How does a binder grip a helical surface where acidic side chains lie among greasy ones, when burying a charge without a partner is costly? That is the problem posed by this site on an MmcQ/YjbR family DNA-binding protein from an unclassified Sphingomonas. All structures and outcomes here come from computation, not from an assay.

Target: MVDPMSHAAAAALPETAERLSHGSPGFHIVKGRFFAYFWDNHHADGEIAVLVKTSGTAEQAMLIEADPDCYFKPAYLGPSGWVAMRVNGADTDWDRVEDRIAVSWEMIAPSRLLEIGGR

Starting nanobody: QVQLQESGGGLVQAGGSLRLSCAASGSDVYIRGAGWYRQAPGKQRELLASISLQGRAIYADSVKDRFTISRDNAKNTVYLQINSLKPEDTAVYYCNSNNNDFDEEPHEYWGQGTQVTVSS

Predicted complex (target, then binder):
């Protein structure tokens, strides 16, 4: 189990800042929107999870359907299309978590920071 | 006006294949994350596949073994390969992107759709 790996991956993304949100780490574009949260038993749900944005509830549902052991609908942010990834176990697929963090970041990042946008 | 433009639809026999394309009109629009949807008469629009800017794809269970989403970022184009088509796949197919480079606020872009008709 490596909590620091997902934290470091989020922090390494360009123009990203960390702020505690209700006692849990949140990651956001500097002067911008949040794209990830790290929840450890947040709201007493018994889960250790990384929350990331999706394009909406349709994509959220697709992820949950594809791997319900990994993905679930989080409290509060779930209705907005965020999805949670369980990271409770030592066998967590951290590469997949890091990929989803990057995808979430690129949904809201300024275009000049995107490799194919090139500005 | 900036629009996504779908192409590649048509009439095909069951078991056949089509490759749908989605391109942005205008040089200032860049497709970030994209999705392919379809809507059959009398049904709700459903998400079939989505792809991130870096090429990470996810699929609806109903199509995951027959459809492939891909992208060519040099051409600013997203594709949906639709194989082993069944009459149930008959629908208007739409692409969308909900992030772009030139808007001050987040914006969804949709195309006009391309008809896919699968005959038995």
């Amino acid at each position: 189990m490596v909590d620091p790996m997902s934290h470091a991956a989020a922090a390494a993304l360009p123009e990203t800042a960390e702020r505690l949100s209700h006692g849990s780490p949140g990651f956001h574009i500097v002067k911008g929107r949040f794209f990830a949260y790290f929840w450890d038993n947040h709201h007493a749900d018994g889960e250790i999870a990384v929350l990331v944005k999706t394009s909406g509830t349709a994509e959220q549902a697709m992820l949950i359907e594809a791997d319900p052991d990994c993905y679930f609908k989080p409290a509060y942010l779930g209705p907005s299309g965020w999805v949670a990834m369980r990271v409770n176990g030592a066998d967590t697929d951290w590469d997949r978590v890091e990929d989803r963090i990057a995808v979430s970041w690129e949904m809201i990042a300024p275009s000049r920071l995107l490799e194919i946008g090139g500005r | 006006q900036v629009q996504l433009q779908e192409s590649g639809g048509g009439l095909v026999q069951a078991g056949g294949s089509l490759r749908l394309s989605c391109a942005a009109s205008g040089s200032d629009v860049y497709i970030r994350g994209a999705g392919w949807y379809r809507q059959a008469p009398g049904k709700q629009r459903e998400l079939l596949a989505s792809i991130s800017l870096q090429g990470r794809a996810i699929y609806a269970d109903s199509v995951k073994d027959r459809f492939t989403i891909s992208r060519d970022n040099a051409k600013n184009t997203v594709y949906l390969q639709i194989n082993s088509l069944k009459p149930e796949d008959t629908a208007v197919y739409y692409c969308n992107s909900n992030n772009n480079d030139f808007d001050e606020e987040p914006h969804e872009y949709w195309g006009q759709g391309t008809q896919v008709t699968v005959s038995s």

Numbering is sequential along each chain. Each variant is compared with the parent, the best design so far.

Problem: Binder Arg56 forms a salt bridge with target Asp99, while binder Asn98 and Asp101 graze target Ser55 and Ser111. Is R56N+N98E+D101Q an upgrade?

Solution: No, a large predicted downgrade, with no reliable binding pose. Losing a positive charge beside an acid may hurt, but no substitution can be singled out.

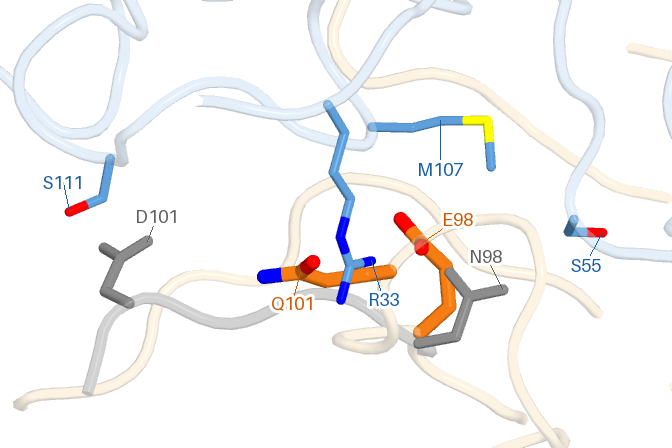
N98E+D101Q near target Ser55 and Ser111, with old side chains gray, new ones orange and target residues blue. The close-ups each come from a single predicted structure, whose polar contacts are dashed; some don't hold up in repeat predictions, and the text doesn't count them.

Problem: In CDR1, binder Arg32 hydrogen-bonds to the backbone of target Glu106 and Ala109 and rests against Leu114. Does R32M leave binding intact?

Solution: No, predicted binding is badly impaired, and no dependable pose emerges. Methionine is long and greasy, but probably fails because it cannot donate those hydrogen bonds.

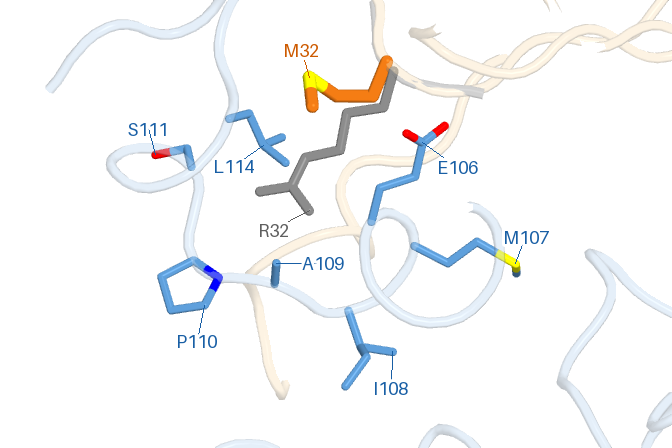
R32M near target Glu106, Ala109 and Leu114.

Problem: Binder Asn100 and Glu104, in CDR3, make no lasting target contact. Is N100K+E104D better, worse or a tie?

Solution: Better, as modelled, and it becomes the parent. Binder Lys100 lies against target Ile108, while binder Asp104 stays free. The lysine's hydrocarbon stem may supply the gain, though it is not tested alone.

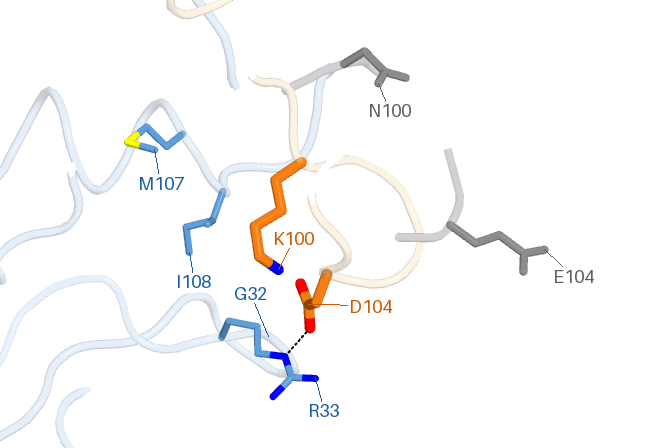
N100K+E104D near target Met107 and Ile108.

Problem: Binder Tyr30 leans on target Ile116. Should I expect Y30R to leave binding intact, or change it?

Solution: Expect a change, much for the worse, with no trustworthy pose. A flexible, charged side chain is probably a poor substitute for a ring against isoleucine.

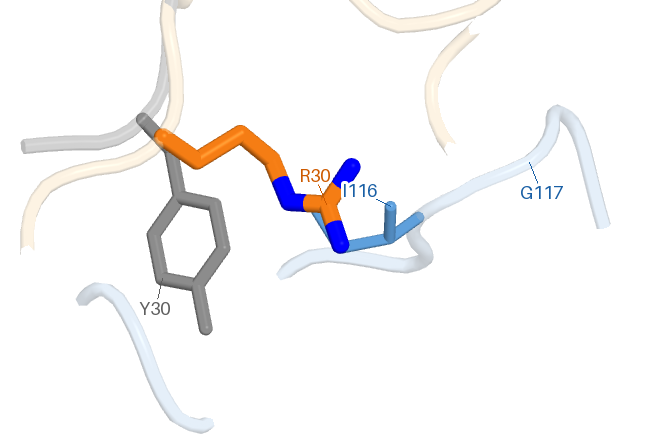
Y30R near target Ile116 and Gly117.

Problem: Binder Asp101 has no steady partner in this parent. Tell me whether D101V gains or loses affinity.

Solution: It loses predicted affinity, and its pose is uncertain. The contacts do not explain this; branched valine might alter the shape of CDR3.

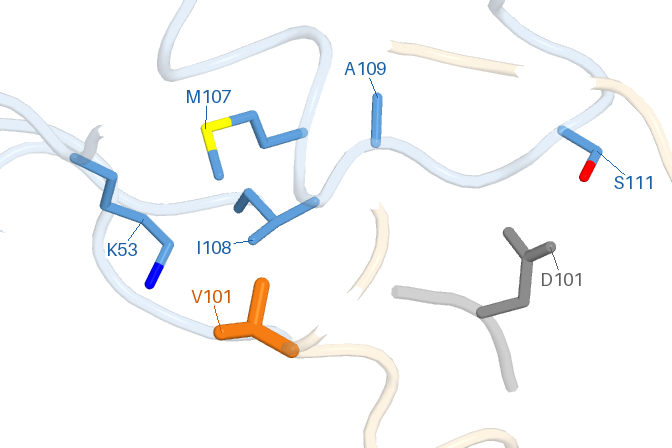
D101V near target Met107, Ala109 and Ser111.

Problem: Binder Arg32 retains its contacts and now also hydrogen-bonds to target Ser111. Is R32T expected to keep, gain or lose binding?

Solution: It is likely to lose a great deal, and no convincing pose forms. Threonine is polar but short. Together with methionine, it suggests that the position needs both reach and hydrogen-bond donors.

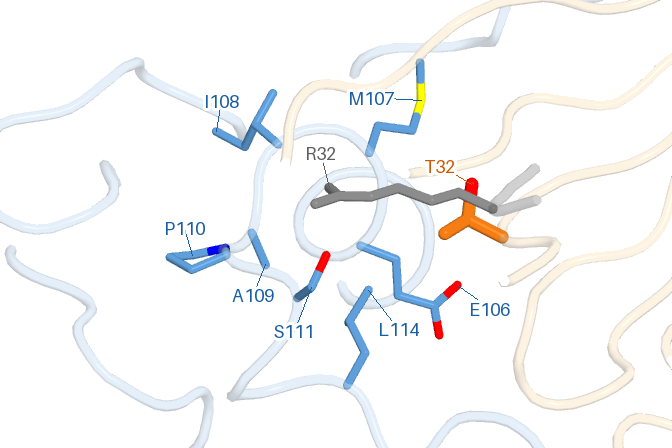
R32T near target Glu106, Ala109, Ser111 and Leu114.

Problem: In CDR2, binder Ser50 hydrogen-bonds to target Glu59, and binder Tyr59 brushes target Met62. Is S50L+Y59D an upgrade?

Solution: No, a steep computed downgrade, without a settled pose. Leucine may crowd the glutamate while denying it a partner, and aspartate adds charge near an acidic surface. Either could be responsible.

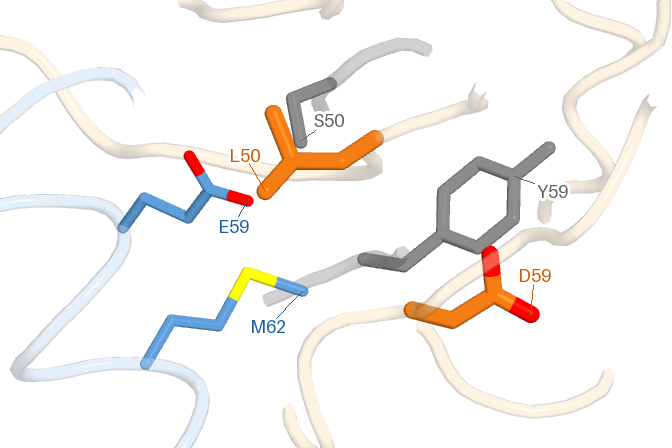
S50L+Y59D near target Glu59 and Met62.

Problem: Binder Gln54 only skims target Glu106. Does Q54R leave binding intact?

Solution: Yes, and it improves predicted binding, so it is carried forward. Binder Arg54 forms salt bridges with target Asp99 and Glu106 and lies against Val103. A long cation seems to suit this helix, pairing with its acids while covering the hydrophobic residue between them.

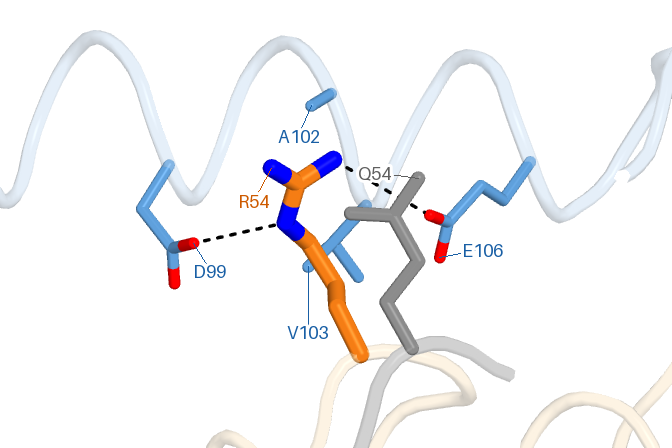
Q54R near target Asp99, Val103 and Glu106.

Problem: Binder Ile58 touches target Glu59, Met62 and Leu63, while binder Gly33 and Phe102 have no stable contacts. Tag G33N+I58V+F102Y as better, worse or a tie.

Solution: Better in the prediction, and all three stay. Binder Asn33 reaches target Met107, binder Val58 keeps only target Met62 and Leu63, and binder Tyr102 remains free.

Binder Ser50 now nestles against target Glu59 and binder Asn98 bonds to the backbone of target Ser55, though binder Arg54 loses its bridge to target Asp99. The fit may be closer, but the credit cannot be divided.

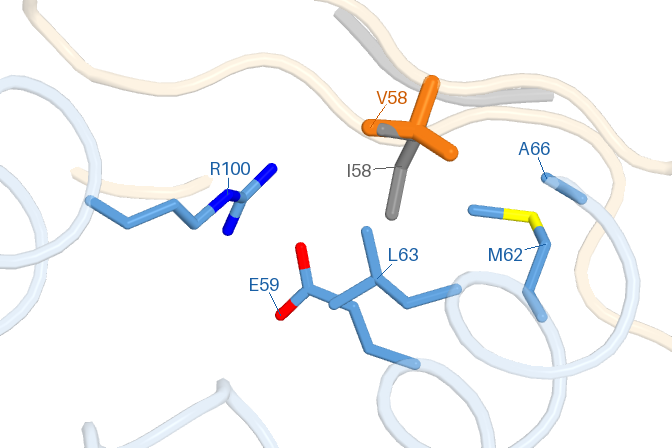
I58V near target Glu59, Met62 and Leu63.

Problem: Binder Leu53 presses against target Glu106. Should I expect L53S to leave binding intact, or change it?

Solution: Expect a change for the better, making this the parent. Binder Ser53 hydrogen-bonds to target Glu106, whose carboxylate probably prefers a hydroxyl to a hydrocarbon neighbour.

The pose also shifts. Binder Asp28 gains a backbone-to-backbone hydrogen bond with target Ile116, and binder Asn33 meets target Val103. Binder Arg32 gives up its bonds to target Glu106, Ala109 and Ser111 and instead rests against Glu106.

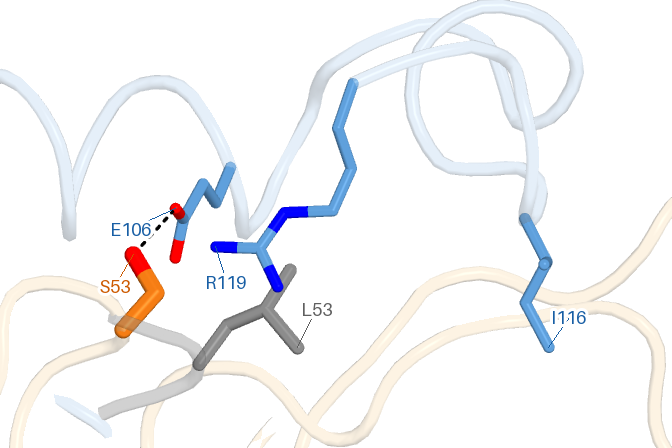
L53S near target Glu106 and Ile116.

Problem: Binder Ser52 now hydrogen-bonds to target Asp99, while binder Arg56 pairs with target Asp93 and lies along Arg96 and Asp99. Does S52A+R56S gain or lose affinity?

Solution: It loses much of its predicted affinity. Binder Ala52 touches target Val103, and binder Ser56 bonds to target Asp99. The pose shifts, restoring binder Arg32's earlier hydrogen bonds but breaking binder Asp28's backbone link. Losing the hydroxyl at 52, the salt bridge or both could be the cause.

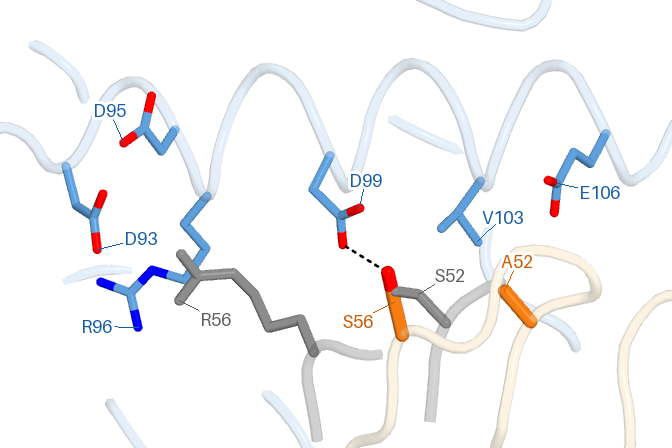
S52A+R56S near target Asp93, Asp99 and Val103.

Problem: Binder His107, in CDR3, has no regular contact with the target. Is H107E expected to keep, gain or lose binding?

Solution: It is likely to lose heavily. The new glutamate has no partner either, yet the pose moves, and binder Asp28 and Asn33 lose hydrogen bonds to target Ile116 and Glu59. Local contacts offer no explanation; loop shape or long-range repulsion may matter.

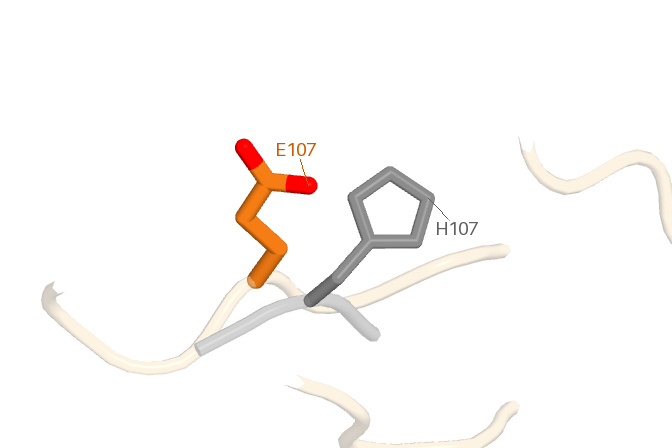
H107E, with no target residue close enough to draw.

Problem: Neighbouring binder Pro106 also lacks a steady contact in this parent. Is P106N an upgrade?

Solution: No, a predicted downgrade. Binder Asn106 just reaches target Met107, while binder Asp28, Arg32 and Arg54 lose contacts with target Ile116, Glu106 and Glu98, respectively. Proline's rigidity may help hold CDR3 in place.

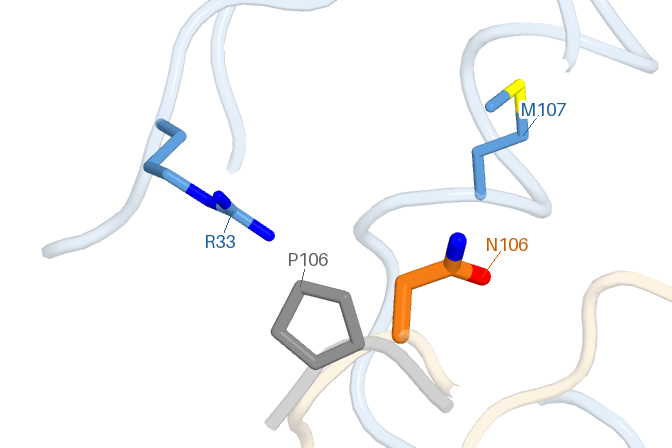
P106N near target Arg33 and Met107.

Problem: Binder Ser52 hydrogen-bonds to target Asp99. Does S52A alone leave binding intact?

Solution: No, it severely impairs modelled binding. Binder Ala52 meets target Val103, the pose shifts, and binder Arg32's earlier bonds return as binder Asp28's backbone link breaks. This substitution suffices for a large loss even with binder Arg56 present, suggesting that the hydroxyl anchors the parent's pose.

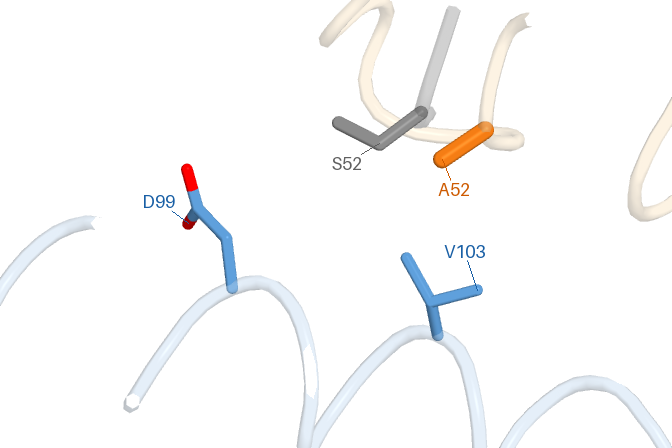
S52A near target Asp99 and Val103.

Problem: Binder Asp28 and Tyr30 both contact target Ile116, and binder Arg56 forms a salt bridge with target Asp93. Is D28G+Y30F+R56T better, worse or a tie?

Solution: Worse, as computed. In a shifted pose, binder Gly28 has no partner and binder Phe30 moves to target Leu114. Binder Thr56 bonds to target Asp99, while binder Ser52 lets go of it. Weakening both the CDR1 and CDR2 holds may explain the loss, but the effects are not separated.

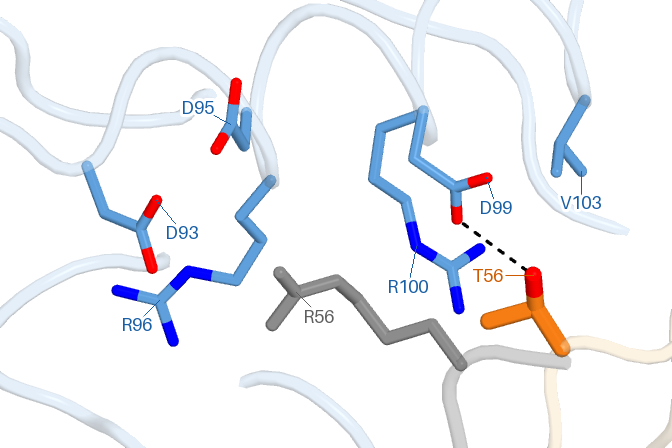
R56T near target Asp93, Arg96 and Asp99.

Problem: Binder Tyr59 lightly touches target Met62. Should I expect Y59S to leave binding intact, or change it?

Solution: Expect it to stay about the same, so the parent stands. Binder Ser59 makes the same faint contact, and binder Arg32 gains a salt bridge with target Glu106 without evident benefit. The ring appears to contribute little.

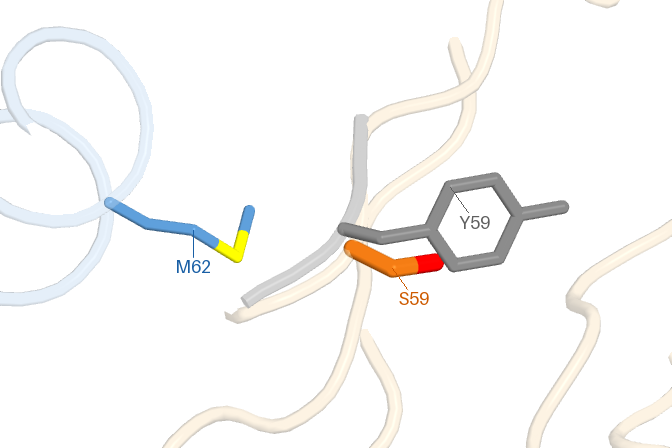
Y59S near target Met62.

The best design overall carries G33N+L53S+Q54R+I58V+N100K+F102Y+E104D. It has a confident modelled interface and is predicted to bind far better than the starting nanobody.

Final sequence: QVQLQESGGGLVQAGGSLRLSCAASGSDVYIRNAGWYRQAPGKQRELLASISSRGRAVYADSVKDRFTISRDNAKNTVYLQINSLKPEDTAVYYCNSNNKDYDDEPHEYWGQGTQVTVSS

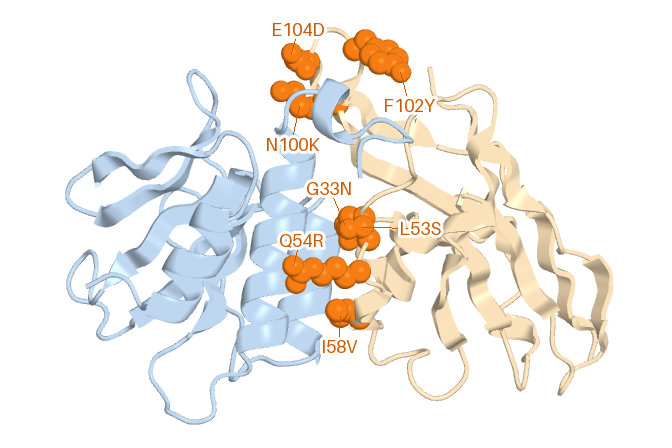
The final complex, with the target pale blue, the binder pale orange and side chains that differ from the start as orange spheres.

The predictions favor a binder that meets this target's acids with hydrogen-bond donors and positive charge. Small hydroxyls suit the close positions: binder Ser50, Ser52 and Ser53 pair with target Glu59, Asp99 and Glu106, with the clearest evidence at 52 and 53. Binder Asn33 also bonds to target Glu59. Long cations suit the more distant acids, with binder Arg54 ending up at target Glu98 and binder Arg56 at target Asp93, although Arg56 is never replaced alone.

The greasy patches are served by a ring at binder position 30 against target Ile116, and by binder Leu47 and Val58 against target Met62. The models also favor keeping binder Arg32, which finally lies against target Glu106 and Leu114 and bonds to the latter's backbone.

They disfavor methionine or threonine at binder position 32, arginine at 30 and alanine at 52. Binder position 59 tolerates serine, but little contact does not make a residue expendable: D101V, P106N and H107E in CDR3 all weaken predicted binding.